# Designing a minibinder for ClpS, step by step

The target is ClpS, the adapter protein of the ATP-dependent Clp protease, from Hyellaceae.

Target sequence: MGTSVIDKSSTSTVSKHAPRYKVLLHNDDVNPMEYVVQVLMQTIGGMTPPQAVNIMMETHNSGVGLVITCALEHAEFYAETLCNSGLTSTIEADD

The site lies on its helices and combines greasy residues, including Met33, Val37, Pro49, Pro50, Val53 and Met57, with polar ones such as Glu34, Asn54, His60 and Asn61. An 85-residue minibinder meets it with its first strand and first helix.

Starting binder: SRERIPLKLKVKSLEEIYEIFVVVLLLVGIPVDLDEDKVSPDPEKFTETLKEYVKKKNPNVEFDIDVVKDGDGYTLSLYLEVDDD

Predicted complex (target, then binder):
Amino acid sequence: MGTSVIDKSSTSTVSKHAPRYKVLLHNDDVNPMEYVVQVLMQTIGGMTPPQAVNIMMETHNSGVGLVITCALEHAEFYAETLCNSGLTSTIEADD
Amino acid sequence: SRERIPLKLKVKSLEEIYEIFVVVLLLVGIPVDLDEDKVSPDPEKFTETLKEYVKKKNPNVEFDIDVVKDGDGYTLSLYLEVDDD
């Protein structure tokens, strides 16, 4: 007769925004430093010369450098373009 | 307007500094034809040679470079400014 209804809506408050991806550049000993810098500036719109030089040196010194963090579709395009230019690039989730 | 390239980097050798110098000048359209073998292994003379080269090659370019020992390597401070005609 009397019914106790326990309505447990399992709602997790999840942020509904596009996941972000890191575009990584990996060190190699094949490509000259000037080529790496030129490719970075040609591939990433709005990248300044100091930014490109810093990424190249980070990659050289640490083995990996962060190029940019962006939405998946852009990250896939950037990594593919960097690889097609003879560099070594991967993406990984920023979360 | 002007192109400005302020850099501060940790590097392991004067050879790396020279390579960065070549890259930076090329980015502003100044190819380097200085023979690397003619550049002193002494950091003070090395930086003076690069400053003199830039001033002679392009006297309207503002260029400065400083190299400070930092552990097993150096801290490079490099500044280049050129008018964007």

Every structure and outcome here is computed, not measured. Each step mutates the best design so far, called the template.

## 1. Ile5 to Trp

The binder's Ile5 rests on the target's Pro49 and Pro50. Would you agree that Trp here makes a better binder?

The prediction disagrees: it is about equal. Trp meets the same prolines, apparently gaining nothing from its size. The template stays.

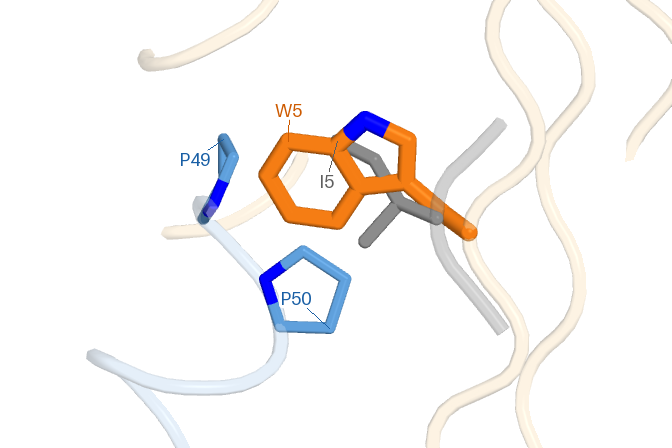
Ile5 to Trp beside target Pro49 and Pro50, with the old side chain gray, the new one orange and target residues blue. Throughout, dashed lines are the polar contacts of just the one model drawn; a bond that most other predictions lack is treated as absent in the text.

## 2. Ile20 to Val and Thr49 to Ser

The binder's Ile20 leans on target Met57, while its Thr49, in the second helix, makes no lasting contact. If both mutate, which way does binding move?

Upward, the prediction says, and both enter the template. Val20 keeps Met57, and Ser49 stays uninvolved. The binder's Glu16 now reaches Met57, and its Lys12 hydrogen-bonds to the backbone of target Asn61. The interface may settle differently, but neither mutation can be credited alone.

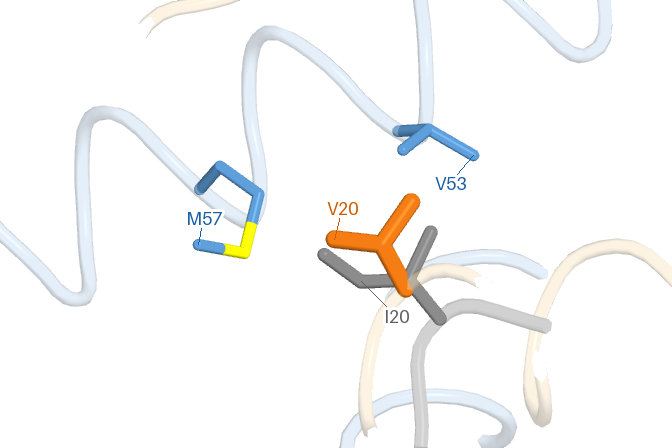
Ile20 to Val, with target Val53 and Met57.

## 3. Leu26 to Arg

Leu26, on the binder's first helix, lies against target Glu34. Is the Arg variant going to bind worse?

No, predicted binding is far better, and Arg26 joins the template. It still lies against Glu34 and adds a salt bridge. The binder's Lys10 regains a backbone hydrogen bond to Asn61, while step 2's new contacts disappear. Arginine's broad, charged tip plausibly suits this acidic spot better than leucine does.

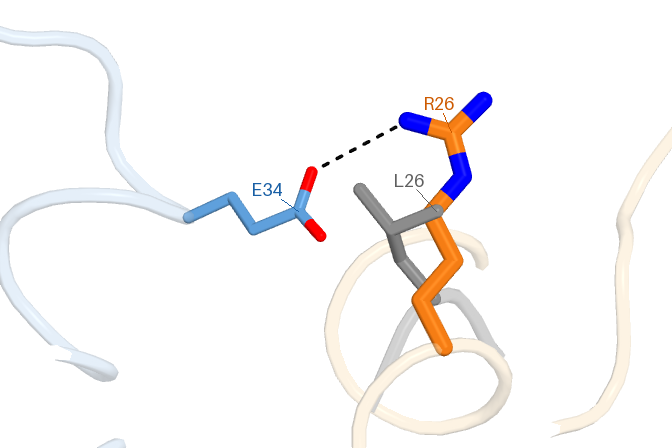
Leu26 to Arg, with target Glu34.

## 4. Ile5 to Trp on the current template

Binder Ile5 still sits on target Pro49 and Pro50. True or false: Trp would now cost some binding?

True, predicted binding falls. Trp touches the same prolines, so the contacts don't explain it. A mutation's effect can depend on the surrounding design.

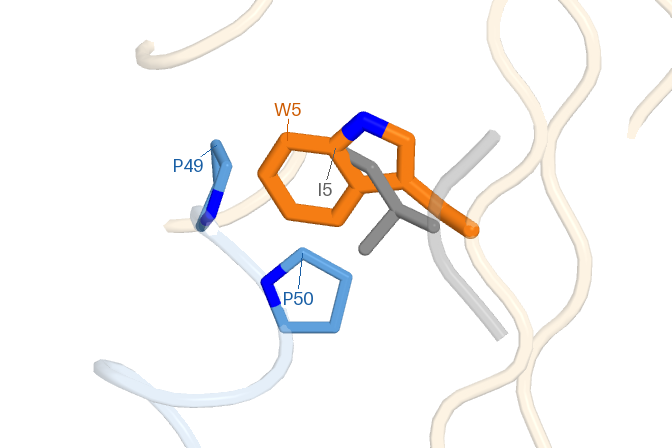
Ile5 to Trp, with target Pro49 and Pro50.

## 5. Leu9 to Val

Leu9, on the binder's strand, presses against target Met57. Does the Val variant bind more tightly?

No, far less tightly in the prediction. Val9 keeps Met57 and binder Val24 picks up target Val53, but binder Glu19 loses Met33. The shorter side chain may shift how the binder sits.

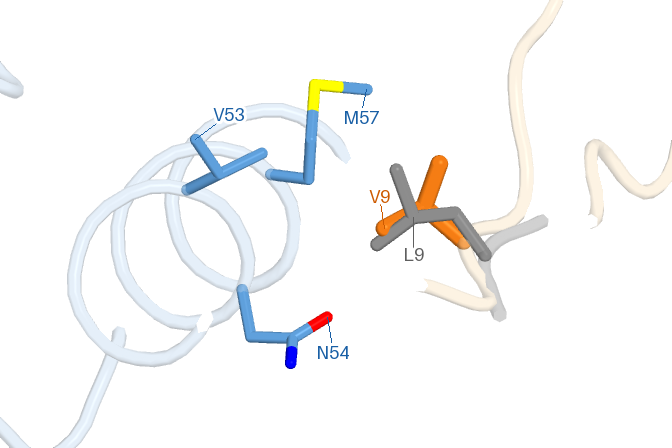
Leu9 to Val, with target Val53, Asn54 and Met57.

## 6. Leu27 to Ile

The binder's helical Leu27 nestles against target Val37 and Pro49. Would you agree that Ile improves on it?

The prediction disagrees: binding is far worse. Ile keeps both partners and adds Met41, while binder Val24 reaches Val53. More contacts need not mean a better fit, and isoleucine's branch near the backbone may sit awkwardly here.

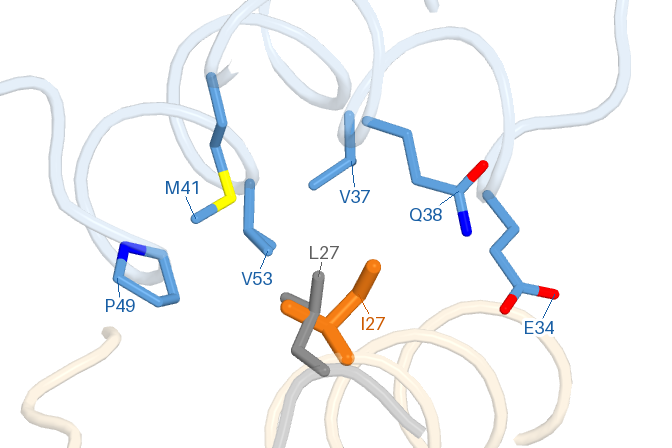
Leu27 to Ile, with target Glu34, Val37, Gln38, Met41, Pro49 and Val53.

## 7. Pro6 to Lys and Glu16 to Asn

The binder's Pro6 grazes target Pro50, and its Glu16 hydrogen-bonds to His60. With both mutations, where does binding go?

Sharply downward, as computed, with no reliable bound arrangement. Losing proline's rigidity or glutamate's reach could be responsible, but the two are not separated here.

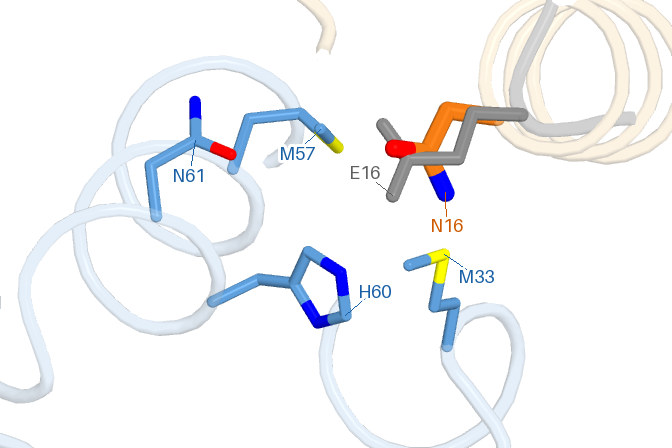
Glu16 to Asn, with target Met33, Met57, His60 and Asn61.

## 8. Val11 to Lys

The binder's Val11 only brushes target Met57. Will Lys here bind worse?

Yes, far worse in the prediction, which cannot place the binder with confidence. A long, charged side chain may disturb the greasy packing around Met57, or the binder's own fold.

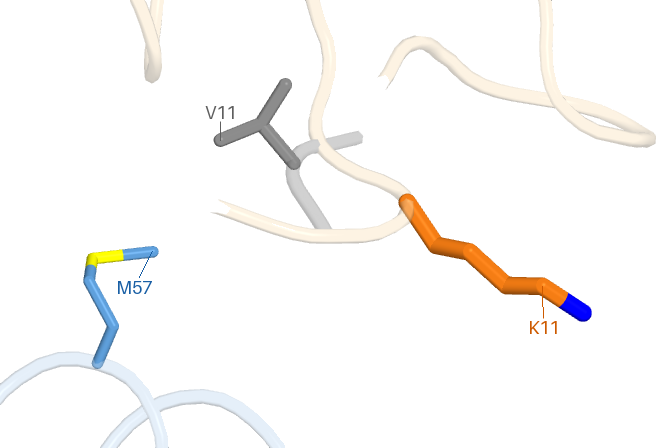
Val11 to Lys, laid onto the template's pose, with target Met57.

## 9. Pro6 to Gly

Binder Pro6 makes glancing contact with target Pro50. True or false: Gly would give up some binding?

True, predicted binding weakens. The faint contact remains, so the cause may be the backbone, which proline stiffens and glycine loosens.

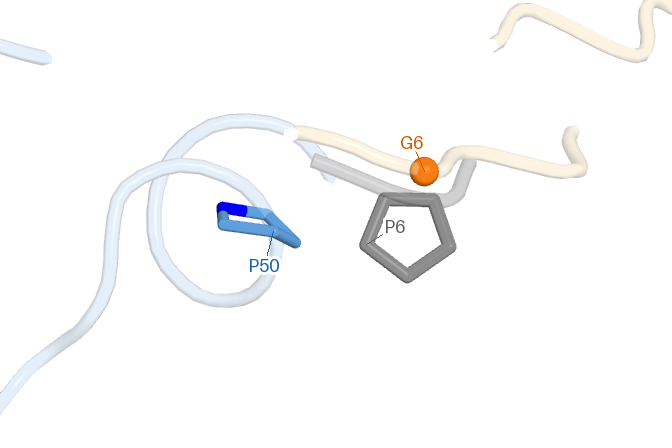
Pro6 to Gly, with target Pro50.

## 10. Lys8 to Ser and Arg26 to Phe

The binder's Lys8 skims target Asn54, and its Arg26 forms the salt bridge with Glu34. Does the double mutant bind more tightly?

No, predicted binding is about level, so the template stays. Ser8 still skims Asn54, while Phe26 lies against Glu34 and Gln38. The ring's broad surface may make up for the lost salt bridge, though Ser8 could also contribute.

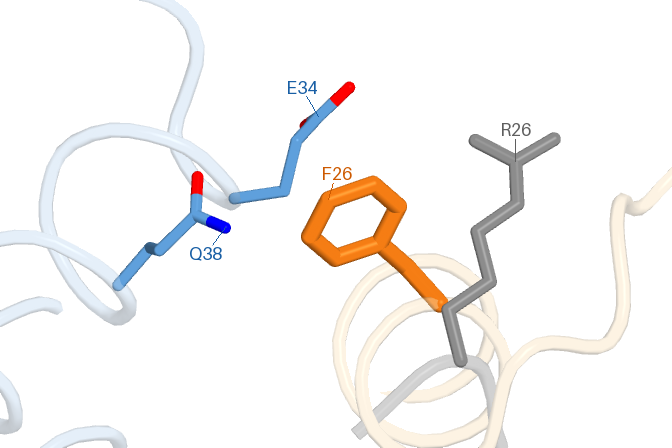
Arg26 to Phe, with target Glu34 and Gln38.

## 11. Leu7 to Lys

Leu7, on the binder's strand, fits against target Pro50 and Val53. Would you agree that Lys binds better?

The prediction disagrees: it is far worse, and no dependable complex emerges. This nonpolar patch probably offers nothing to offset a buried charge.

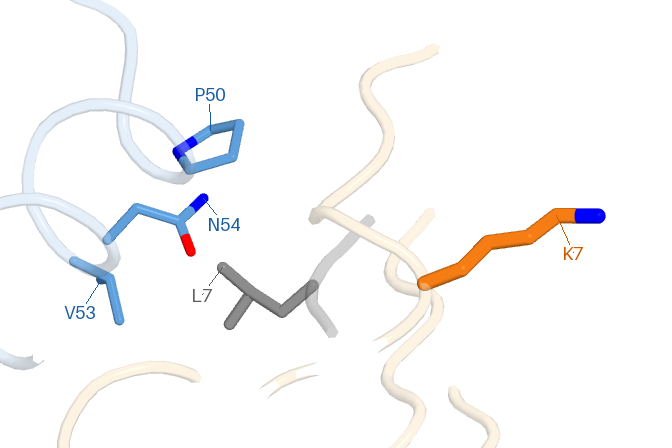
Leu7 to Lys, laid onto the template's pose, with target Pro50, Val53 and Asn54.

## 12. Glu3 to Pro

The binder's Glu3 just reaches target Pro49. If it becomes Pro, which way does binding move?

Steeply downward in the prediction, leaving the binder's placement uncertain. So light a contact hardly explains this. Proline lacks a backbone hydrogen-bond donor and may disrupt the start of the strand.

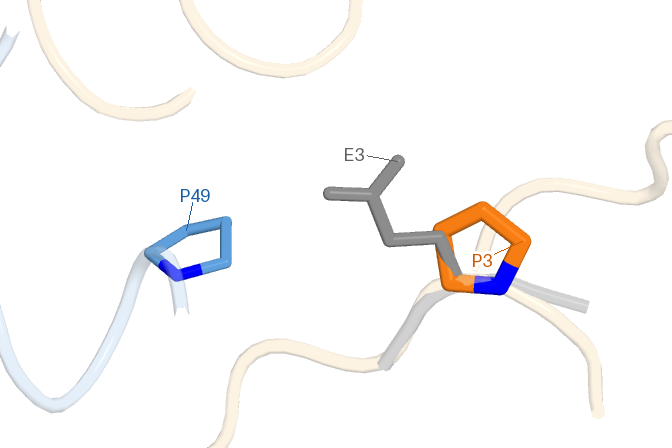
Glu3 to Pro, with target Pro49.

## 13. Leu7 to Met

Binder Leu7 covers target Pro50 and Val53. Is Met going to bind worse?

Yes, predicted binding is far worse. Met keeps both partners and the binder's Leu9 and Val24 gain Val53, but its Glu19 loses Met33. The patch seems to need leucine's shape as well as its greasiness.

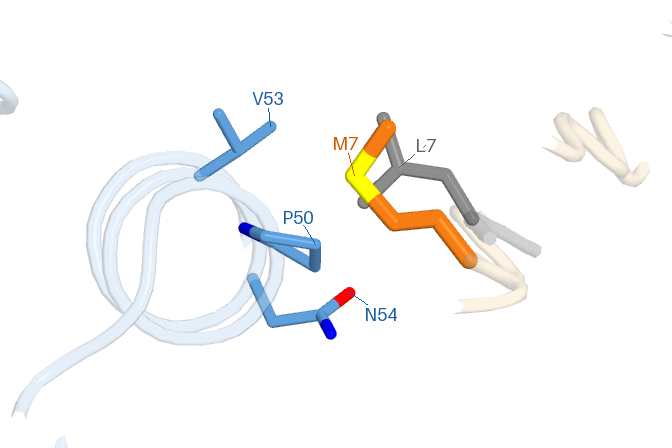
Leu7 to Met, with target Pro50, Val53 and Asn54.

## 14. Arg26 to Lys

The binder's Arg26 lies along target Glu34 and pairs with its charge. True or false: Lys would cost binding?

True, predicted binding drops. Yet the salt bridge survives, and binder Glu16 gains Met57. Charge alone seems insufficient, and the broad, flat end shared by Arg and Phe may matter.

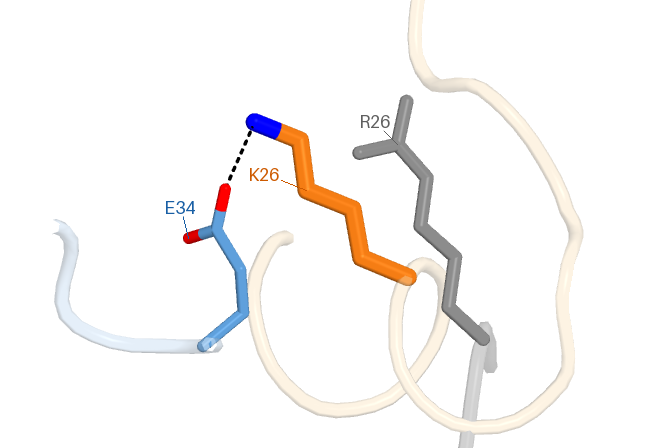
Arg26 to Lys, with target Glu34.

## 15. Ile5 to His and Leu7 to Phe

The binder's Ile5 touches target Pro49 and Pro50, and its Leu7 touches Pro50 and Val53. Do these two rings bind more tightly?

No, far less tightly as modelled, with no trustworthy docked position. Either could be at fault, since other replacements at each position also lower predicted binding.

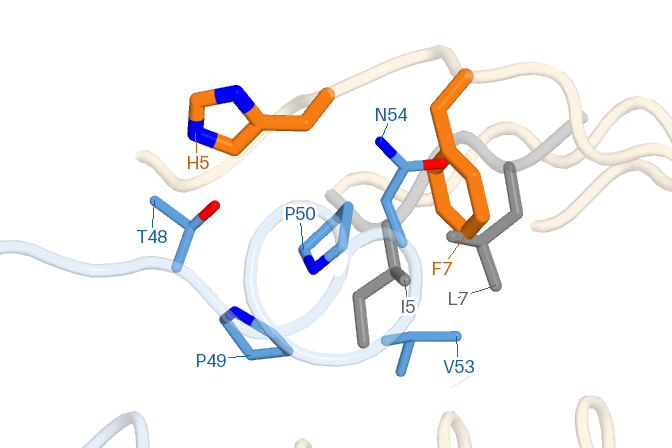
Leu7 to Phe and Ile5 to His, with target Thr48, Pro49, Pro50, Val53 and Asn54.

## 16. Val23 to Ile

The binder's helical Val23 sits among target Met33, Glu34 and Val37. Would you agree that Ile makes a better binder?

The prediction agrees, and Ile23 enters the template. Its partners are unchanged, so the extra carbon probably fills the same space more snugly.

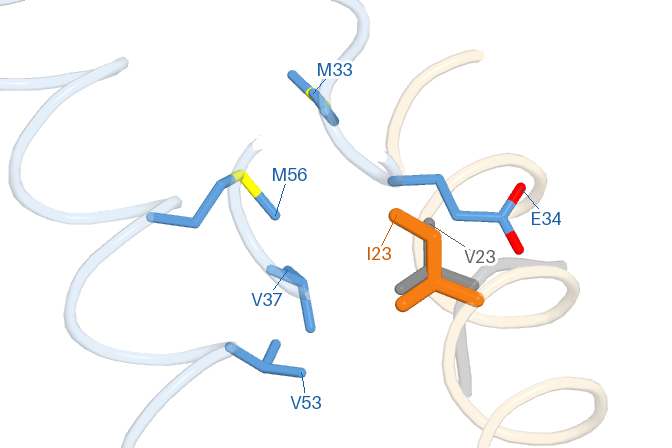
Val23 to Ile, with target Met33, Glu34, Val37, Val53 and Met56.

## What does this target want?

The best design carries Ile20 to Val, Val23 to Ile, Leu26 to Arg and Thr49 to Ser. It is predicted to bind far better than the start, with a confidently modelled interface.

Final binder: SRERIPLKLKVKSLEEIYEVFVIVLRLVGIPVDLDEDKVSPDPEKFTESLKEYVKKKNPNVEFDIDVVKDGDGYTLSLYLEVDDD

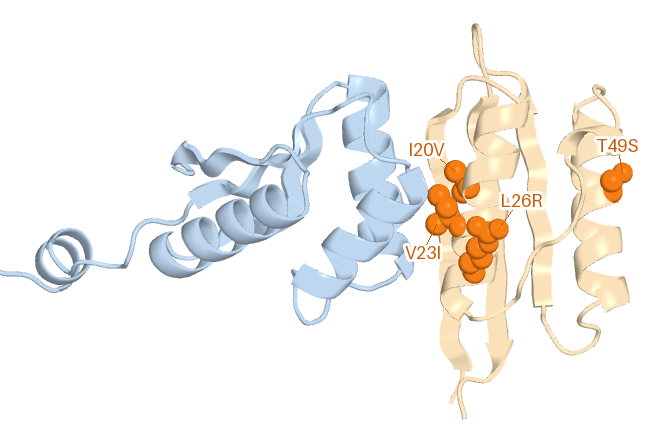
The final complex, with the target pale blue, the binder pale orange and the mutated side chains as orange spheres.

The predictions favor closely fitted aliphatic side chains. On the binder's strand, these are Ile5 against the target's two prolines, Leu7 on Pro50 and Val53, and Leu9 on Asn54 and Met57. On its helix, they are Ile23 among Met33, Glu34 and Val37, and Leu27 on Val37 and Pro49.

At binder position 26, they favor Arg facing Glu34, with Phe a possible alternative tested only alongside Ser8. The favored design also keeps Glu16's hydrogen bond to target His60, Lys10's backbone bond to Asn61 and Glu19's contact with Met33.

The predictions argue against Lys at binder positions 7 and 11, Trp at 5, Pro at 3 and Gly in place of Pro6. Even mild swaps at Leu7, Leu9 and Leu27 are strongly disfavored, suggesting that shape matters here as much as hydrophobicity.